Q: The target is bacterial small ribosomal subunit protein uS17: MNTKEPHKRLVQGKVISKFAEKSAVILVERKVVHEKYRKIVKKFKKYTIHDENNQVKVGDFVSAIECRPLSKTKSFTLKEILVVGV

The starting antibody Fv, with its heavy (HC) and light (LC) chains each numbered sequentially, is: VH: QVQLVQSGAEVKKPGASVKVSCKGSGYNIALHFMHWVRQAPGQRLEWIGEIIAFVDSTKYNQKFKGRVTLTVDISASTAYMELSSLRSEDTAVYYCARTGLPTHYNFLDIWGQGTLVTVSS VL: DVVMTQSPLSLPVTPGEPASISCRSSQSLVDDDGDSELNWYLQKPGQSPQLLIYGASNRASGVPDRFSGSGSGTDFTLKISRVEAEDVGVYYCMQNLDVTATFGQGTKVEIK

A: All structures and binding effects here are model predictions, and experiments could show otherwise.

Q: What happens with HC Phe54 to Trp, HC Val55 to Ile and LC Asp98 to Glu?

A: HC Phe54 rests on target Lys14 and Ile16, HC Val55 lies against target Leu27 and Phe44, and LC Asp98 has a backbone hydrogen bond to target Lys43. The candidate is strongly disfavored by the calculation. No reliable binding arrangement emerges. All three side chains grow, so crowding is possible, but no single substitution can be blamed.

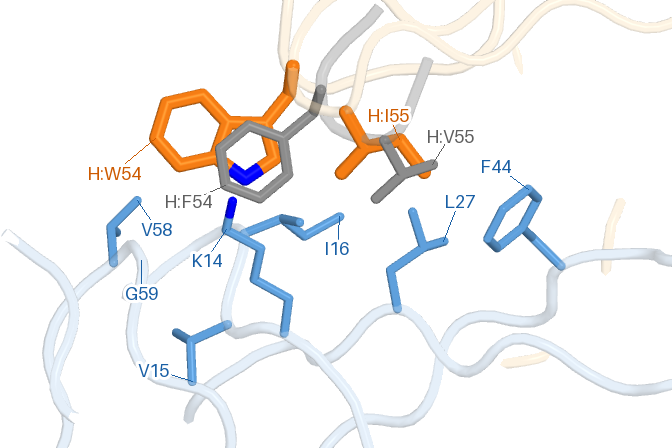
HC Phe54 to Trp and HC Val55 to Ile near target Lys14, Ile16, Leu27 and Phe44, with old side chains gray, new ones orange and target residues blue. Each close-up shows one of several predicted models, with close polar atoms joined by dashes; the text follows the consensus of the predictions, so the two can differ.

Q: How about HC Ile52 to Trp, HC Lys59 to Gln and LC Leu97 to Trp?

A: HC Ile52 grazes target Leu27, HC Lys59 leans on target Lys42, and LC Leu97 brushes target Lys43. This set is predicted to be very damaging. The modelled complex is too uncertain to read, though two tryptophans may need more room than exists.

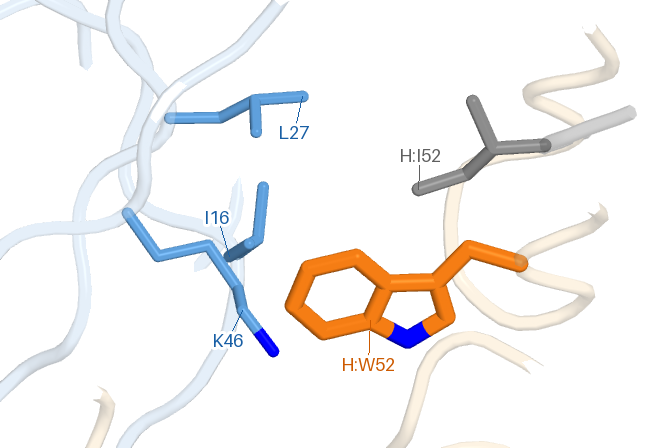
HC Ile52 to Trp near target Ile16, Leu27 and Lys46.

Q: And HC Val55 to Phe with LC Asp33 to Glu?

A: HC Val55 contacts target Leu27 and Phe44, while LC Asp33 forms salt bridges with target Arg9 and Lys45. The pair is heavily disfavored, so the starting design remains the parent sequence. The antibody finds no convincing placement. Charge is preserved, which suggests a problem of size or shape.

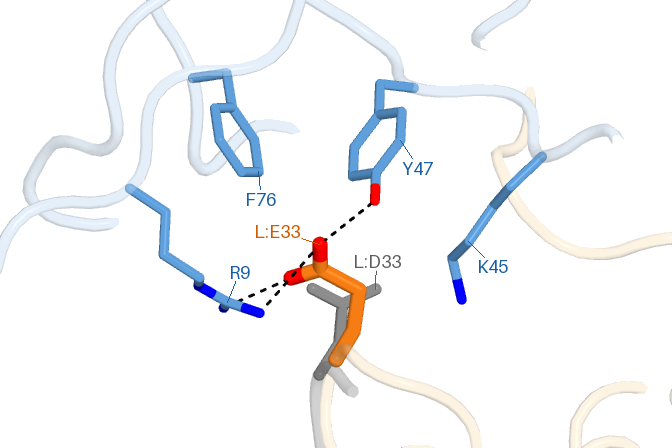
LC Asp33 to Glu near target Arg9, Lys45 and Tyr47.

Q: What do HC Pro102 to Ile and LC Asn96 to Asp do?

A: HC Pro102 sits against target Phe19, and LC Asn96 just reaches target Lys43. The calculation favors this candidate, which becomes the parent sequence. LC Asp96 makes a salt bridge and a backbone hydrogen bond with target Lys43. HC Ile102 gives up target Phe19, but HC Thr103 settles against target Val25 and Lys46. The charge pair, the loop's repacking or both could explain the gain.

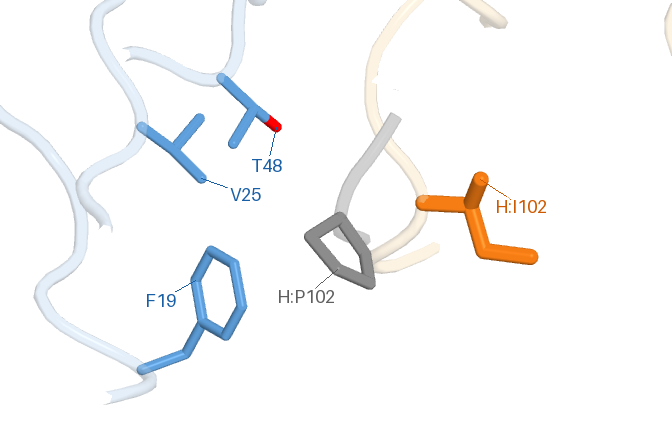
HC Pro102 to Ile near target Phe19, Val25 and Thr48.

Q: What about HC Gly100 to Ala and LC Leu97 to Tyr?

A: HC Gly100 has a backbone hydrogen bond to target Lys46, and LC Leu97 skims target Lys43. The substitutions are predicted to be tolerated without benefit, so the parent sequence stays. Both contacts persist. HC Leu101 and HC Ile102 gain packing while HC Thr103 loses some, perhaps an even trade.

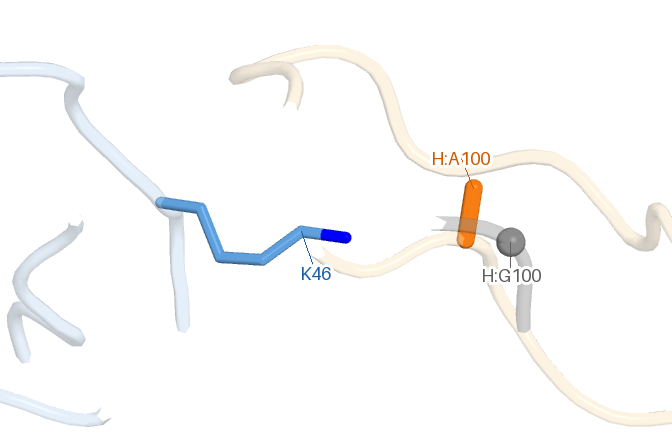
HC Gly100 to Ala beside target Lys46.

Q: And HC Leu31 to Lys, HC Ser57 to Ala and LC Leu97 to Gly?

A: HC Leu31 covers target Ile16, HC Ser57 meets target Phe44, and LC Leu97 lightly touches target Lys43. The calculation strongly disfavors the combination. HC Ala57 keeps its contact, but HC Lys31 hardly reaches target Ile16. LC Gly97 gains a backbone hydrogen bond to target Lys43 as LC Asp96 loses one. Lost hydrophobic packing and a more flexible loop are plausible costs.

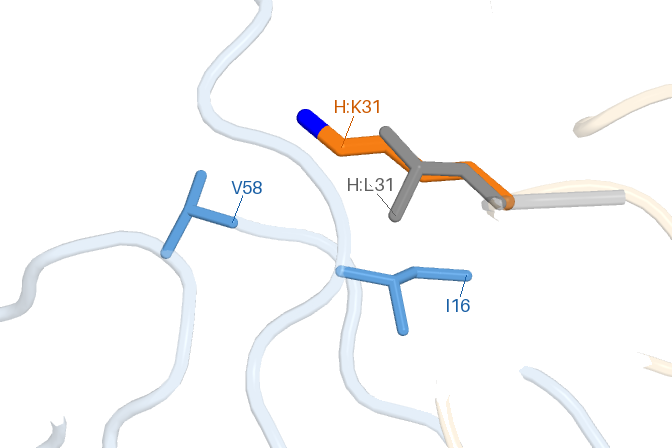
HC Leu31 to Lys near target Ile16 and Val58.

Q: How do HC Thr99 to Glu, LC Asp32 to Ser and LC Val99 to Thr fare?

A: HC Thr99 grazes target Lys46, LC Asp32 pairs with target Arg30, and LC Val99 rests on target His34 and Val41. The set is predicted to be advantageous and is carried forward. HC Glu99 forms a salt bridge with target Lys46, LC Ser32 surrenders the bridge to target Arg30, and LC Thr99 keeps the packing of the similarly shaped valine. The new charge pair may outweigh the lost one.

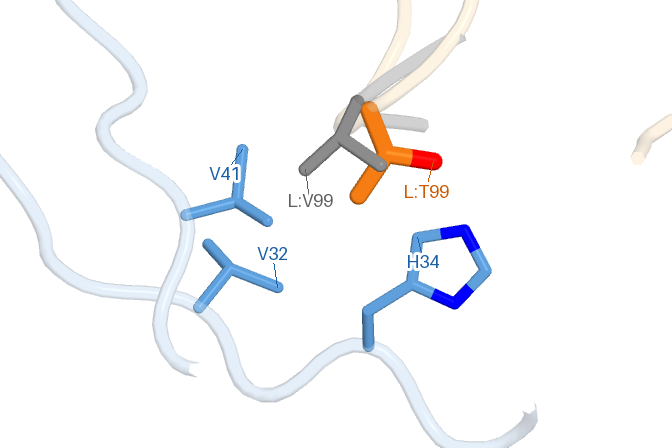
LC Val99 to Thr near target Val32, His34 and Val41.

Q: What follows from HC Leu101 to Phe, HC Asn106 to Lys and LC Asp33 to Tyr?

A: HC Leu101 brushes target Ile16, Ser17, Val25 and Lys46. HC Asn106 hydrogen-bonds to that lysine, and LC Asp33 engages target Arg9, Lys45 and Tyr47. The candidate is predicted to be severely damaging. The antibody shifts: HC Phe101 lies against target Ile16 and Ser17, but HC Lys106 has no stable partner and LC Tyr33 keeps only target Tyr47. Removing an acid and adding a base probably suits this positive surface poorly.

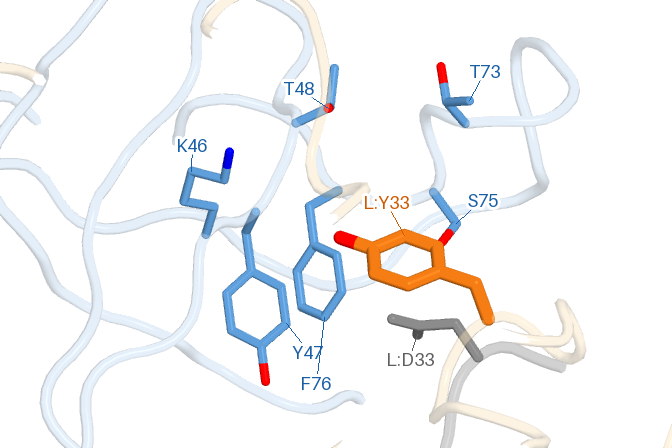
LC Asp33 to Tyr near target Tyr47, Thr73 and Phe76, with the old binder laid onto the new pose.

Q: What about HC Gly100 to Phe, HC His104 to Gln and LC Leu97 to Gln?

A: HC Gly100 now just reaches target Lys46. HC His104 lies along target Lys45 and Tyr47, bonding backbone to backbone with target Lys46, and LC Leu97 has a backbone hydrogen bond to target Lys43. This combination is sharply disfavored. Without a dependable complex, crowding where glycine was and lost histidine packing are only guesses.

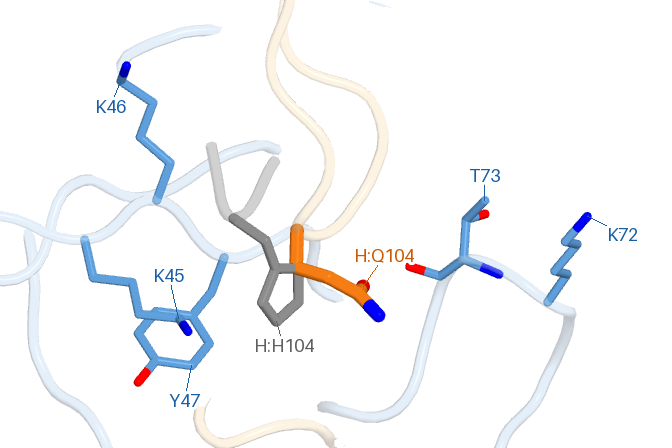
HC His104 to Gln near target Lys45, Lys46 and Tyr47.

Q: And HC Ile102 to Pro with LC Leu97 to Phe?

A: HC Ile102 skims target Lys46, and LC Leu97 has its backbone bond to target Lys43. The calculation disfavors the pair. LC Phe97 loses that bond. HC Pro102 recovers target Phe19 and bonds to target Thr48, but HC Leu31 and HC Phe54 lose contacts along target Lys14 to Ile16. Proline's rigidity may reposition the loop at their expense.

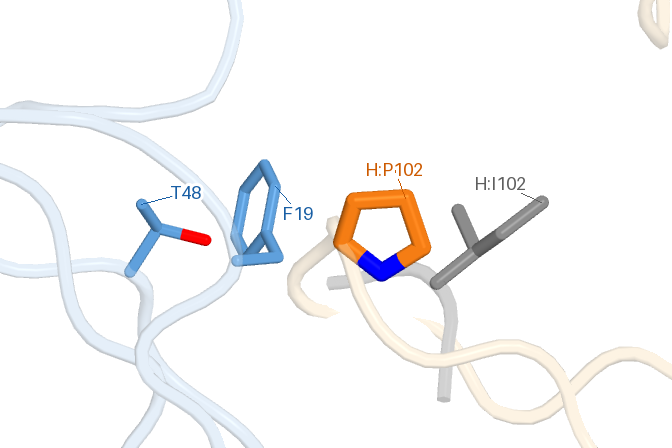
HC Ile102 to Pro near target Phe19 and Thr48.

Q: What happens with HC Phe54 to Tyr, HC Leu101 to Ile and LC Asp31 to Ser?

A: HC Phe54 now spans target Lys14, Val15, Ile16, Val58 and Gly59. HC Leu101 has only glancing contacts, and LC Asp31 forms a salt bridge with target Lys45. Together they are predicted to be highly damaging. HC Ile101 gains packing on target Ile16 and Ser17, but HC Tyr54 covers only target Lys14 and Ile16, and LC Ser31 loses the bridge. The missing charge may be part of the cost.

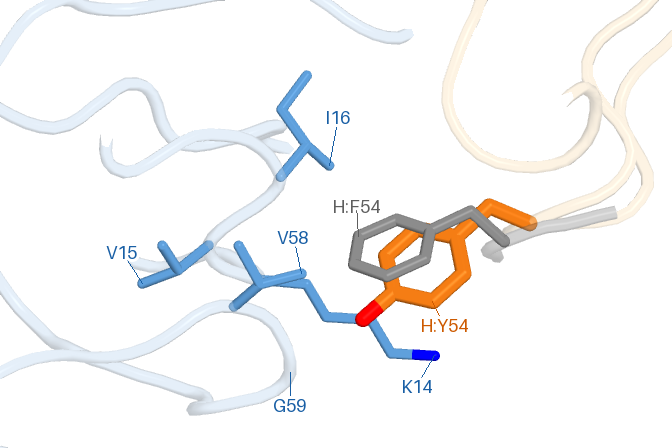
HC Phe54 to Tyr near target Lys14, Ile16 and Val58.

Q: How about HC Phe107 to Ile, LC Ser36 to Thr and LC Leu97 to Phe?

A: The first two have no lasting target contact, while LC Leu97 has its backbone bond to target Lys43. This candidate is favored by the calculation and becomes the parent sequence. HC Ile107 and LC Thr36 stay off the target, and LC Phe97 only brushes target Lys43, so their own contacts don't explain it. LC Asp31 and LC Asp33 gain salt bridges to target Arg30, suggesting an indirect effect on loop position.

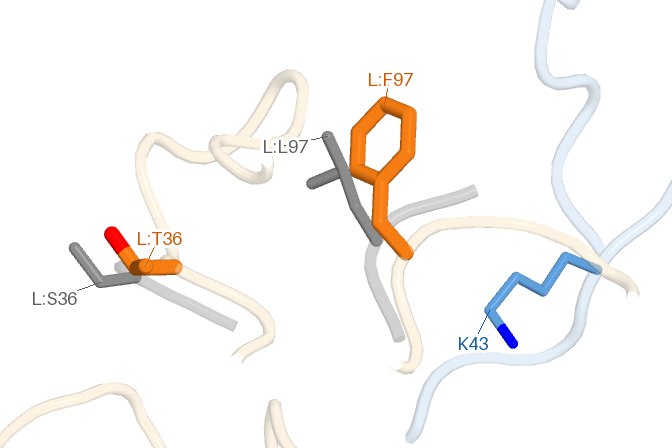
LC Leu97 to Phe and LC Ser36 to Thr, shown with target Lys43.

Q: What do HC Tyr105 to Leu, HC Asn106 to Ser and LC Asp96 to Phe do?

A: HC Tyr105 grazes target Lys46, HC Asn106 hydrogen-bonds to it, and LC Asp96 pairs with target Lys43. The set is predicted to be damaging. HC Leu105 and LC Phe96 make backbone bonds to those respective lysines, but the asparagine's hydrogen bond and the aspartate's salt bridge disappear. Those polar side chains probably supply something backbone bonds cannot replace.

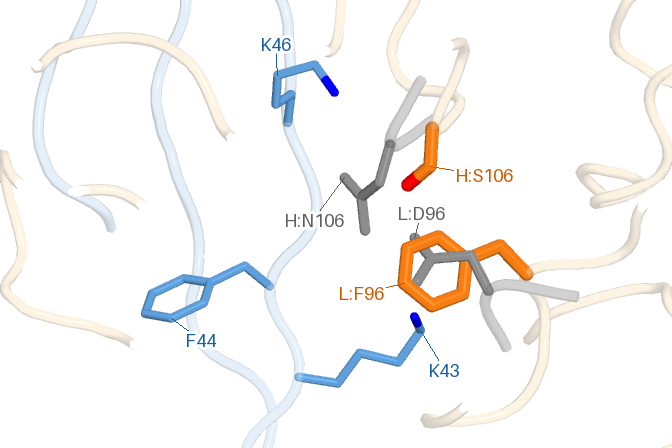
LC Asp96 to Phe and HC Asn106 to Ser near target Lys43, Phe44 and Lys46.

Q: And LC Ser32 to Arg, LC Asp35 to Ala and LC Thr99 to Asn?

A: LC Ser32 hydrogen-bonds to target Arg30, LC Asp35 bridges to target Lys45, and LC Thr99 rests on target Val41. The calculation disfavors this candidate. LC Arg32 puts positive charge beside target Arg30, LC Ala35 loses the bridge, and LC Asn99 moves onto target His34. Poorer charge matching is a likely reason.

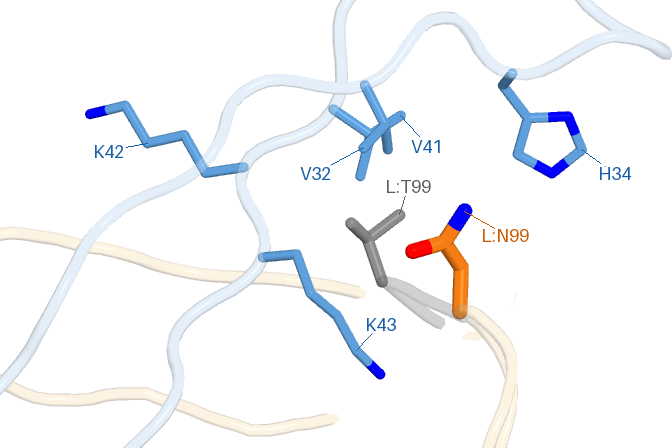
LC Thr99 to Asn near target His34 and Val41.

Q: What about HC Phe54 to His with LC Asp33 to Trp?

A: HC Phe54 covers the patch around target Ile16, while LC Asp33 bridges target Arg9, Arg30 and Lys45 and hydrogen-bonds to target Tyr47. The pair is strongly disfavored. HC His54 keeps target Lys14 and bonds to the backbone of target Val15. LC Trp33 touches the aspartate's former partners, but packing seems a poor replacement for salt bridges.

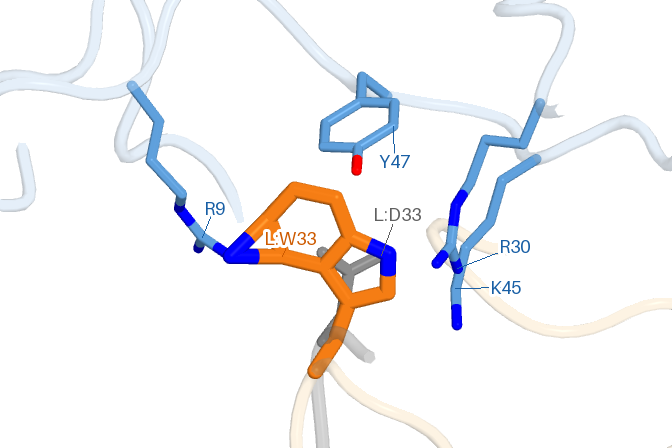
LC Asp33 to Trp among target Arg9, Arg30, Lys45 and Tyr47.

Q: And HC Phe54 to Leu with HC Leu101 to Phe?

A: HC Phe54 covers that same patch, and HC Leu101 skims target Ile16, Ser17, Val25 and Lys46. The exchange is predicted to be neutral, leaving the parent sequence in place. HC Leu54 retains only target Lys14, while HC Phe101 settles onto target Ile16 and Ser17, possibly compensating.

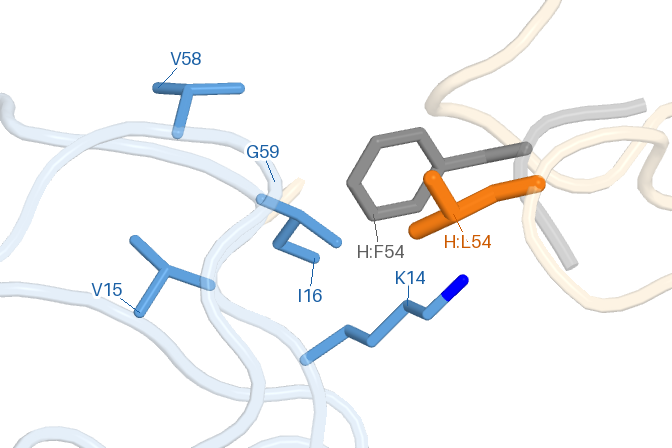
HC Phe54 to Leu near target Lys14, Ile16 and Val58.

Q: Which design is best overall?

A: It carries HC Glu99, Ile102 and Ile107 with LC Ser32, Thr36, Asp96, Phe97 and Thr99. The calculation strongly favors it over the start, and its interface is confidently predicted: VH: QVQLVQSGAEVKKPGASVKVSCKGSGYNIALHFMHWVRQAPGQRLEWIGEIIAFVDSTKYNQKFKGRVTLTVDISASTAYMELSSLRSEDTAVYYCAREGLITHYNILDIWGQGTLVTVSS VL: DVVMTQSPLSLPVTPGEPASISCRSSQSLVDSDGDTELNWYLQKPGQSPQLLIYGASNRASGVPDRFSGSGSGTDFTLKISRVEAEDVGVYYCMQDFDTTATFGQGTKVEIK

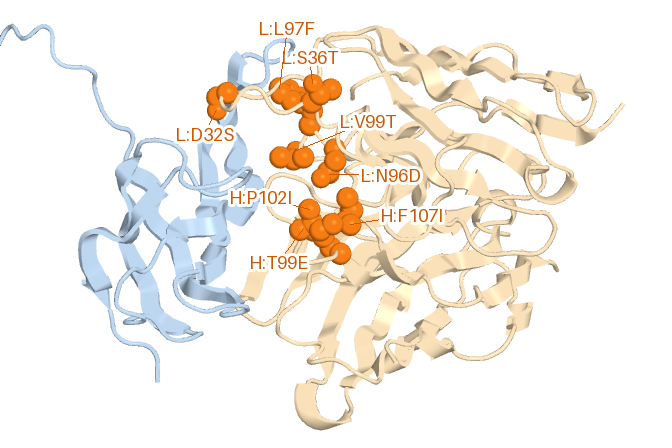
The final complex, with the target pale blue, the binder pale orange and side chains that differ from the start as orange spheres.

Q: What does this target want from a binder?

A: The predictions favor acids facing its basic residues: LC Asp31, Asp33 and Asp35 around target Arg9, Arg30 and Lys45, LC Asp96 at target Lys43, and HC Glu99, alongside polar HC Asn106, at target Lys46. They also favor hydrophobic cover, with HC Leu31 and Phe54 near target Ile16, and HC Phe33 and Val55 on target Leu27 and Phe44. HC Thr103 and His104 add packing and hydrogen bonds along the target strand from Lys45 to Thr48.

They argue against adding positive charge, replacing LC Asp33 even with glutamate, enlarging HC Val55, or giving HC position 54 a larger or more polar ring. Because substitutions always come in groups here, each of these preferences remains an inference.